The target is a carboxymuconolactone decarboxylase family protein from Chengkuizengella, or possibly one domain of it. Its site is a helical surface that mixes small and aromatic side chains with charged ones. Our binder is a nanobody, numbered sequentially along its chain rather than by an antibody convention.

Target sequence: MSFDKGISNIKEIAGADGIHAVEAIQDLHPDIHKYIVQFGFGEIYSRSELDRKQQEMITISCLITLGDTANQLRFHFKAALNIGITPQELFGIVIHCIPYAGFPRVLNALQIAKEIIDEAN

Starting nanobody: QVQLQESGGGLVQPGGSLRLSCAASGSISNIKFMGWYRQVPGKERELVATISTSGRTIFADSARGRFTISRGNAKNTVYLQMNNLKPEDTAVYYCWSFDALDWFRGTWGQGTQVTVSS

The two are predicted to dock like this:
């Protein structure tokens, strides 16, 4: 139920490429895969208070602030574009984080965002 | 850098079969999935089937039941067996690889044409 919903949400938000990234985690550890799919995408992303764009803006901002999250940023930048966040909006999200996450974390995130946007063209 | 070499495309009649092959070379140690996408002119590439290094498979609904995907003995080669081919399967089929350490930096092959027509 929550697991199947999680898979459905990942397909909607991040497409086939997102499914591959998440399924790669199963070979790393099946319990972590289950927690990500069932809880992260199945329960948290299924809440109705925020739409998909709002959810992704929050997730990206948290990941920038944490740092050391390059693959997760690649996933969520790709997902953001897939659900209709424009490249201009994506740069805006990243830049907005400067006062709270600092230049070094934002510069790392900008590099990744540029790579994802360039690959989409 | 990873290089992908496809083979096995061609012309086949409806109901026929083809077997596509893809071999990976170069920096292949971090490849997690290999498989196939296809593209009809004027449309975006769409998933057909992929297989992980542990044998797990992901299929598009249109391919499920008609196509099978497998890895070769060295695990750097994948095969797509396509059965009961239909005219709507006509497309360029691209081998694709997914890197576990650098998501979305995978590699595309050059493509092989599959044409299903009488």
């Amino acid at each position: 139920m929550s697991f199947d919903k999680g898979i459905s949400n990942i397909k909607e938000i991040a497409g086939a490429d997102g499914i591959h990234a998440v399924e790669a985690i199963q070979d790393l550890h099946p319990d972590i895969h289950k927690y990500i799919v069932q809880f992260g995408f199945g329960e948290i992303y299924s809440r109705s208070e925020l739409d998909r764009k709002q959810q992704e803006m929050i997730t990206i901002s948290c990941l920038i602030t944490l740092g050391d999250t390059a693959n997760q940023l690649r996933f969520h930048f790709k997902a953001a574009l897939n659900i209709g966040i424009t490249p201009q909006e994506l740069f805006g999200i990243v830049i907005h984080c400067i006062p709270y996450a600092g230049f070094p974390r934002v510069l790392n995130a900008l590099q990744i965002a540029k790579e994802i946007i360039d690959e989409a063209n | 850098q990873v290089q992908l070499q496809e083979s096995g495309g061609g012309l086949v009649q409806p109901g026929g079969s083809l077997r596509l092959s893809c071999a990976a070379s170069g920096s292949i140690s971090n490849i997690k999935f290999m498989g196939w996408y296809r593209q009809v002119p004027g449309k975006e590439r769409e998933l057909v089937a992929t297989i992980s290094t542990s044998g797990r498979t992901i299929f598009a609904d249109s391919a499920r039941g008609r196509f099978t995907i497998s890895r070769g003995n060295a695990k750097n080669t994948v095969y797509l067996q396509m059965n009961n081919l239909k005219p709507e399967d006509t497309a360029v089929y691209y081998c694709w690889s997914f890197d576990a350490l650098d998501w979305f930096r995978g590699t595309w092959g050059q493509g092989t044409q599959v044409t299903v027509s009488s």

All structures here are computed, and every verdict on binding comes from assessing those models, not from measurement.

At the start, the nanobody's CDR1 and CDR2 loops face target H20, E23, A24, Q26 and D27, while CDR3 reaches target D17, H20, A21, N71, R74, F75, K78 and E119. Every swap is in the binder. Each design is made from, and compared with, the best so far, which we call the reference.

## Design 1: S52D and L101I

How would you rate S52D with L101I: helps, hurts or neutral?

Prediction: It hurts badly. Binder S52 in CDR2 only grazes target D27, as L101 in CDR3 does target N71. The variant cannot be placed reliably on the target, so its contacts are unknown. An aspartate beside D27 may be repelled, though the isoleucine could also be responsible. The starting design remains the reference.

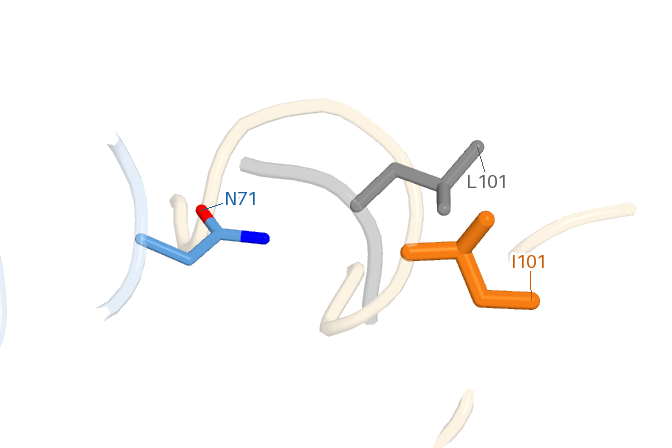
L101I near target N71, overlaid on the reference pose, with the old side chain gray, the new one orange and target residues blue. In every panel, a dashed line is a polar contact in that particular model; only those that persist from model to model count as bonds in the text.

## Design 2: R56G and L101N

Is R56G with L101N a favourable change for binding?

Prediction: No, strongly unfavourable. Binder R56 in CDR2 forms a salt bridge with target E23, and rests against and hydrogen-bonds to target Q26. Glycine has no side chain for either job, which seems costlier than altering L101's marginal contact. No dependable complex emerges, and we keep neither swap.

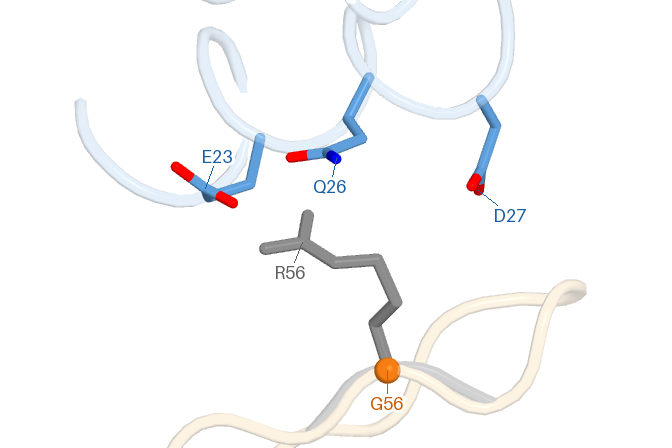
R56G overlaid on the reference pose, with target E23, Q26 and D27.

## Design 3: D102P and G106S

Does D102P with G106S improve on the reference?

Prediction: Yes, an improvement. Both sit in CDR3. Position 102 trades its salt bridge to target R74 for a backbone hydrogen bond to the same residue, and S106 gains a hydrogen bond to target D17 where glycine had no lasting contact. Binder F98 now meets D17 too, although framework Y37 and L47 lose their contacts. Replacing flexible glycine and adding rigid proline may steady the loop. This becomes the reference.

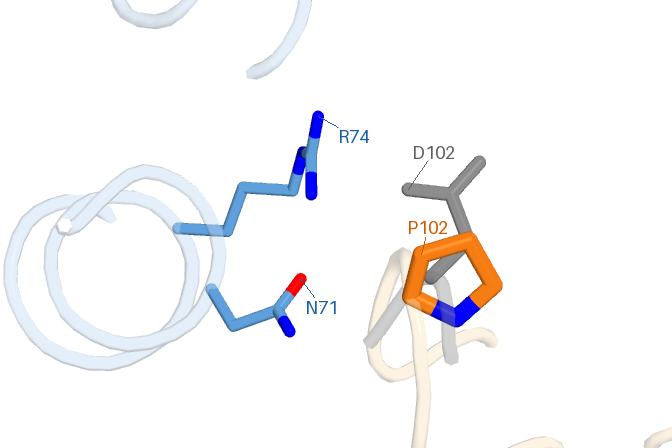
D102P beside target N71 and R74.

## Design 4: I28T, L101F and F104Y

Would we regret ordering I28T, L101F and F104Y together?

Prediction: No, binding improves. Position 28 in CDR1 stays clear of the target. In CDR3, the larger F101 keeps target N71 and also reaches target I25. Y104 preserves the ring's contacts with target A21, R74, F75 and K78, and adds contact with D17 and a hydrogen bond to the G18 backbone. The rings plausibly cover this surface better, though no single swap can be credited. All three go forward.

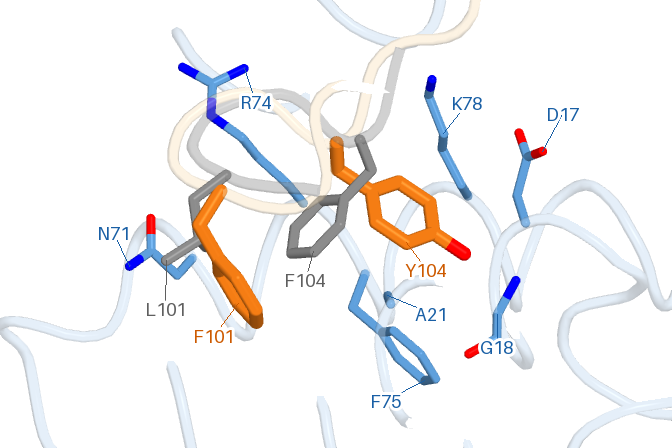
F104Y and L101F among target D17, G18, A21, N71, R74, F75 and K78.

## Design 5: F33Y and R56P

Do F33Y and R56P help, hurt or make no difference?

Prediction: They hurt severely. Binder F33 in CDR1 lies across target H20, E23 and A24, while R56 now bridges to target D27 and still holds Q26. Tyrosine adds a hydroxyl that needs room, and proline removes the charge and constrains the backbone. Either might explain why no trustworthy arrangement is found. The reference stands.

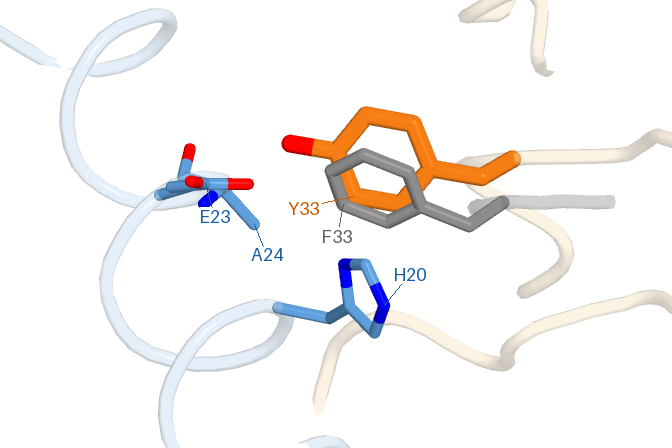
F33Y with target H20, E23 and A24.

## Design 6: F33Q and R56Q

Would glutamine at both positions, F33Q and R56Q, favour binding?

Prediction: No, it is highly unfavourable. Glutamine can hydrogen-bond, but it offers neither F33's flat face against target H20 and A24 nor R56's charge for target D27. The complex is too uncertain to tell which loss matters more, and we discard both swaps.

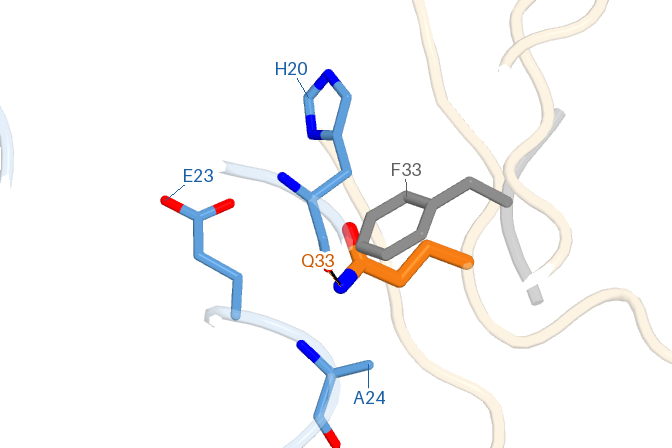
F33Q next to target H20, E23 and A24.

## Design 7: W103Y and S106E

Is the W103Y and S106E design an advance on the reference?

Prediction: No, a long step backward. In the reference, binder W103 leans on target R74 and S106 hydrogen-bonds to target D17. Tyrosine shrinks the ring, while glutamate brings a negative charge toward an aspartate. Repulsion is a reasonable suspect, but there is no reliable model to confirm it. Neither swap stays.

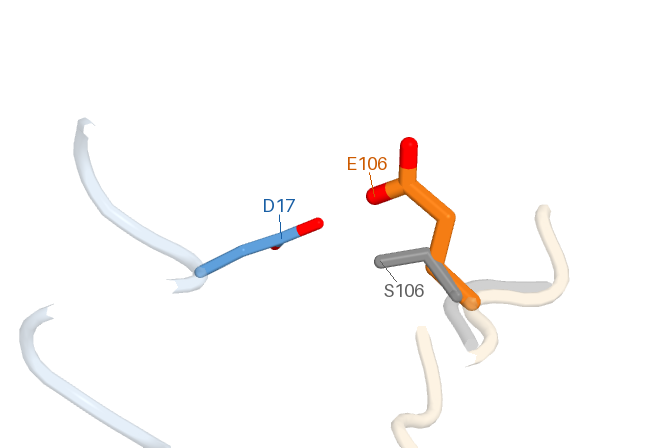
S106E overlaid on the reference pose, near target D17.

## Design 8: T50K and W103G

Would we be sorry to have ordered T50K with W103G?

Prediction: No, it binds better. In CDR2, K50 keeps threonine's hydrogen bond and close contact with target H20, and its long, positive side chain adds a salt bridge to target E23. G103 gives up tryptophan's contact with target R74, so that ring appears dispensable here. Binder Y37, S52 and R56 gain hydrogen bonds to target H20, D27 and the E23 backbone, respectively, while Y104 loses its bond to target G18. This is our new reference.

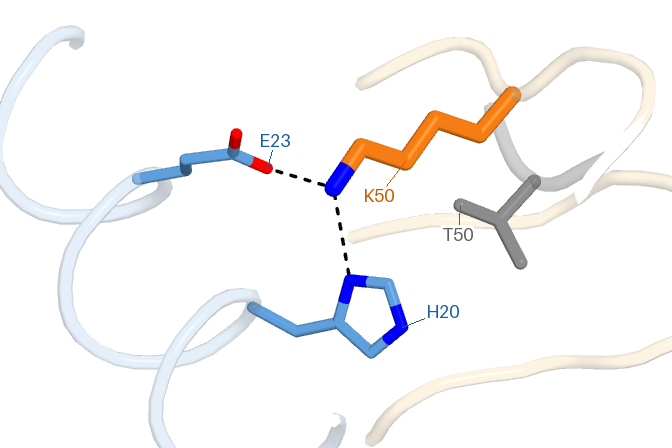
T50K beside target H20 and E23.

## Design 9: F98H and S106H

What is your rating of F98H with S106H: helpful, harmful or neutral?

Prediction: Very harmful. Binder F98 in CDR3 sits against target D17, H20 and A21, and S106 hydrogen-bonds to D17. Histidine is more polar than the first and bulkier than the second, so it may suit neither place. The variant finds no convincing position on the target, and the reference holds.

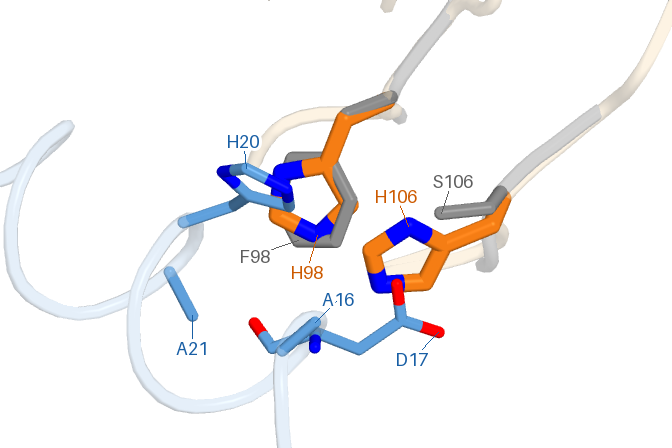
F98H and S106H overlaid on the reference pose, with target A16, D17, H20 and A21.

## Design 10: K50R and S106K

Can we call K50R with S106K favourable for binding?

Prediction: No, unfavourable. R50 retains the salt bridge to target E23 and the hydrogen bond to target H20, but now lies against E23 instead of H20. K106 replaces serine's hydrogen bond to target D17 with a salt bridge. Meanwhile, binder R56 loses the target E23 backbone and F101 loses target R74. Perhaps the larger side chains disturb the fit more than the added charge repays. We keep K50 and S106.

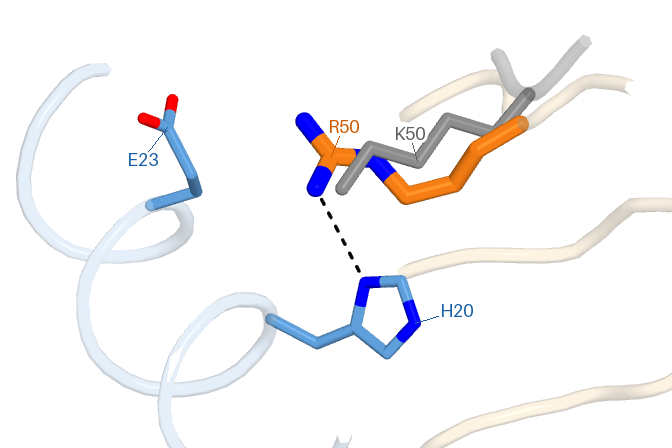
K50R with target H20 and E23.

## Design 11: F33Y and F101W

Do F33Y and F101W together make a better design than the reference?

Prediction: No, a much worse one. Y33 gains a hydrogen bond to the target A24 backbone but loses contact with E23. F101 spans target A21, N71, R74 and F75, of which W101 keeps only N71. Binder S52 and S54 also lose their bonds to target D27. The bigger rings seem to unseat the loops, so both phenylalanines stay.

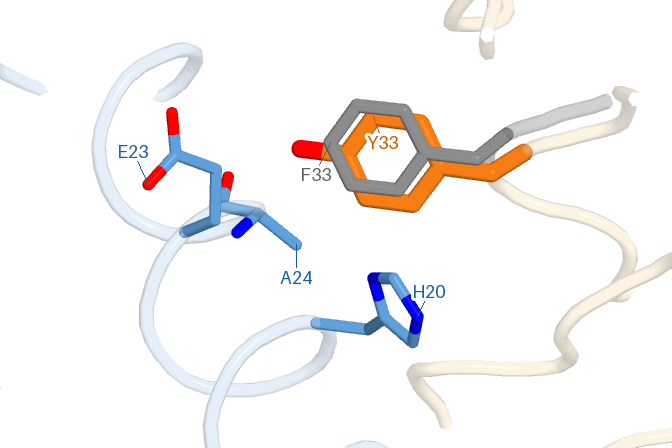
F33Y alongside target H20, E23 and A24.

## Design 12: F98G and P102D

Is F98G with P102D an order we would regret?

Prediction: Probably, as binding gets far worse. Glycine removes the binder ring that covers target D17, H20 and A21, likely leaving a gap. D102 restores the starting residue in place of a proline that rests on target R74. With no credible complex, we cannot say whether the old salt bridge returns. The reference is unchanged.

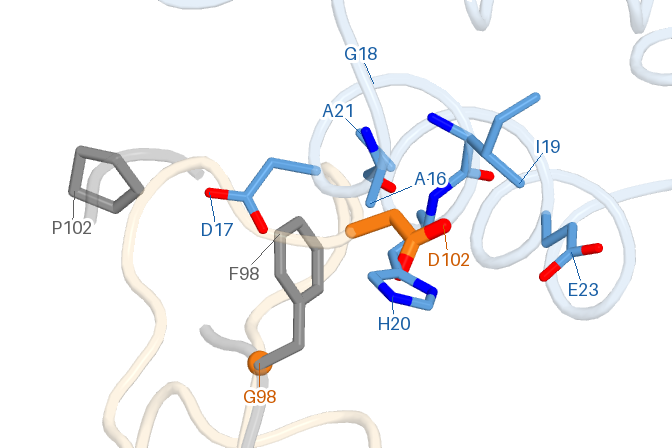
F98G and P102D overlaid on the reference pose, with target residues including D17, H20, A21 and E23.

## Design 13: F101L and Y104F

Where do F101L and Y104F fall: helping, hurting or neutral?

Prediction: They hurt a great deal. Both restore starting residues. L101 touches only target N71, giving up A21, R74 and F75. F104 keeps most of tyrosine's contacts but loses target R74. This supports the value of F101 and Y104 as a pair, without separating them, and both remain.

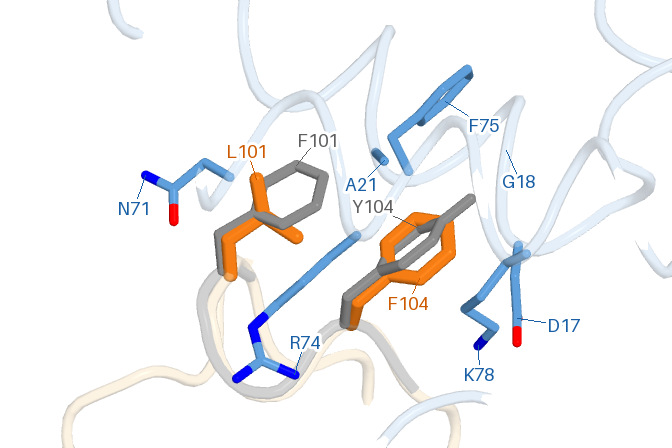
Y104F and F101L among target D17, G18, A21, N71, R74, F75 and K78.

## Design 14: F33Q and P102Q

Is the combination of F33Q and P102Q favourable?

Prediction: No, markedly unfavourable. Flexible, polar glutamine replaces both the binder's aromatic ring on target H20, E23 and A24 and its proline on target R74. Losing those rigid shapes may loosen the fit, though the modelled placement is too doubtful to show how. We carry neither forward.

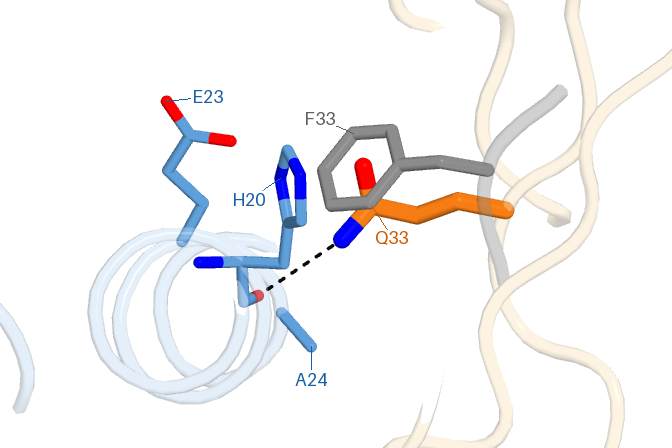
F33Q facing target H20, E23 and A24.

## Design 15: R56T and Y104F

Would you expect R56T with Y104F to improve on the reference?

Prediction: No, it is a major step back. Short, neutral T56 loses all of arginine's contacts with target E23, Q26 and D27. F104 keeps target A21 and its backbone bond to K78, but no longer lies against D17, R74, F75 or K78. Both CDR2 and CDR3 appear to lose their grip, and the reference stays.

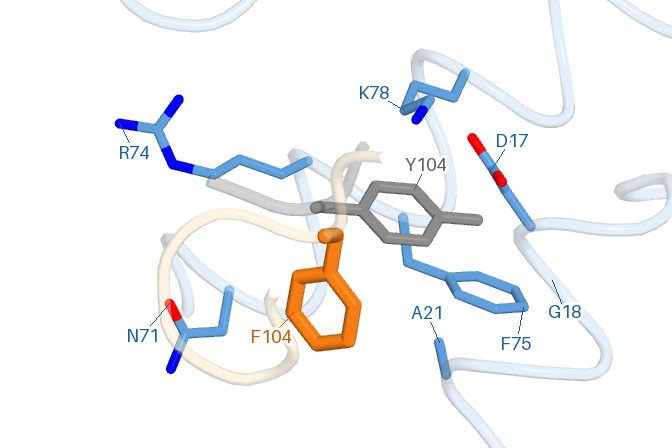
Y104F with target D17, G18, A21, N71, R74, F75 and K78.

## Design 16: S54H and A100G

Would ordering S54H with A100G give us cause for regret?

Prediction: No, binding improves. In CDR2, H54 lays its ring against target D27, replacing serine's hydrogen bond. Position 100 in CDR3 has no persistent target contact before or after, yet binder Y104 now nestles against target G18 and regains the hydrogen bond to its backbone. Glycine may let the loop settle, though either swap could be responsible. We adopt both.

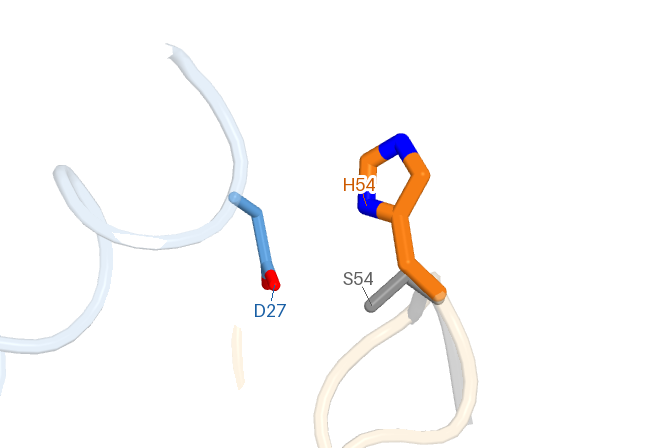
S54H beside target D27.

## Design 17: I58H and F98Q

Does I58H with F98Q help, hurt or leave binding alone?

Prediction: It hurts greatly. Binder I58 in CDR2 only brushes target E23, whereas F98 covers target D17, H20 and A21. Losing the ring is the likelier cause, in keeping with the histidine and glycine variants there, but no secure placement emerges to check. We keep the reference.

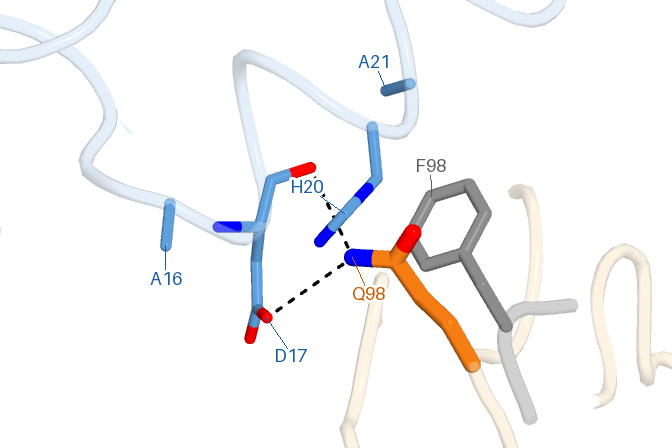
F98Q overlaid on the reference pose, with target A16, D17, H20 and A21.

## The overall best

Design 16 is the best, carrying I28T, T50K, S54H, A100G, L101F, D102P, W103G, F104Y and G106S. It is predicted to bind far better than the start, and its interface is modelled with confidence.

Final nanobody: QVQLQESGGGLVQPGGSLRLSCAASGSTSNIKFMGWYRQVPGKERELVAKISTHGRTIFADSARGRFTISRGNAKNTVYLQMNNLKPEDTAVYYCWSFDGFPGYRSTWGQGTQVTVSS

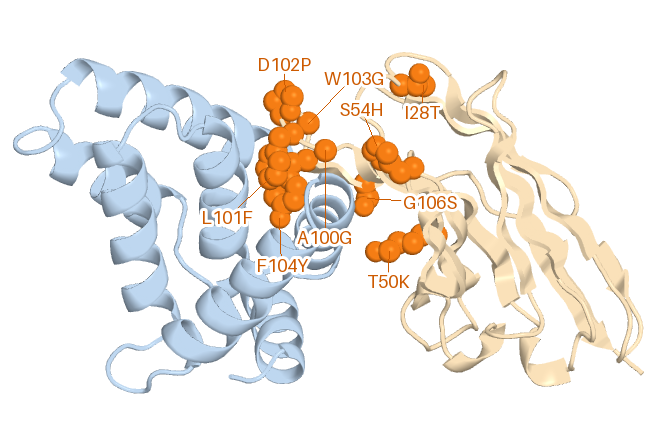
The whole final complex, with the target pale blue, the binder pale orange and side chains that differ from the start as orange spheres.

## What this target wants

The predictions favour well-fitted aromatic rings: binder F33 over target H20, E23 and A24, F98 over D17, H20 and A21, and F101 and Y104 across A21, R74 and F75. Y104 also hydrogen-bonds to the target G18 backbone. Binder W96 and Y37 meet target H20, and P102 rests on target R74, though position 103 needs no ring.

For the acidic target residues, the models favour positive side chains with the right reach: binder K50 for E23, R56 for D27 and neighbouring Q26, and the untested R105 for E119. Binder S52 and H54 add contact with target D27, and a small hydrogen-bonding serine at 106 suits target D17.

The predictions argue against acidic swaps facing target D17 or D27, replacing binder F33, F98 or R56, using leucine or tryptophan at 101, or dropping the hydroxyl at 104. An added salt bridge or hydrogen bond does not guarantee a predicted gain when neighbouring contacts slip. Because swaps always come in combination, each preference for a single position remains an inference.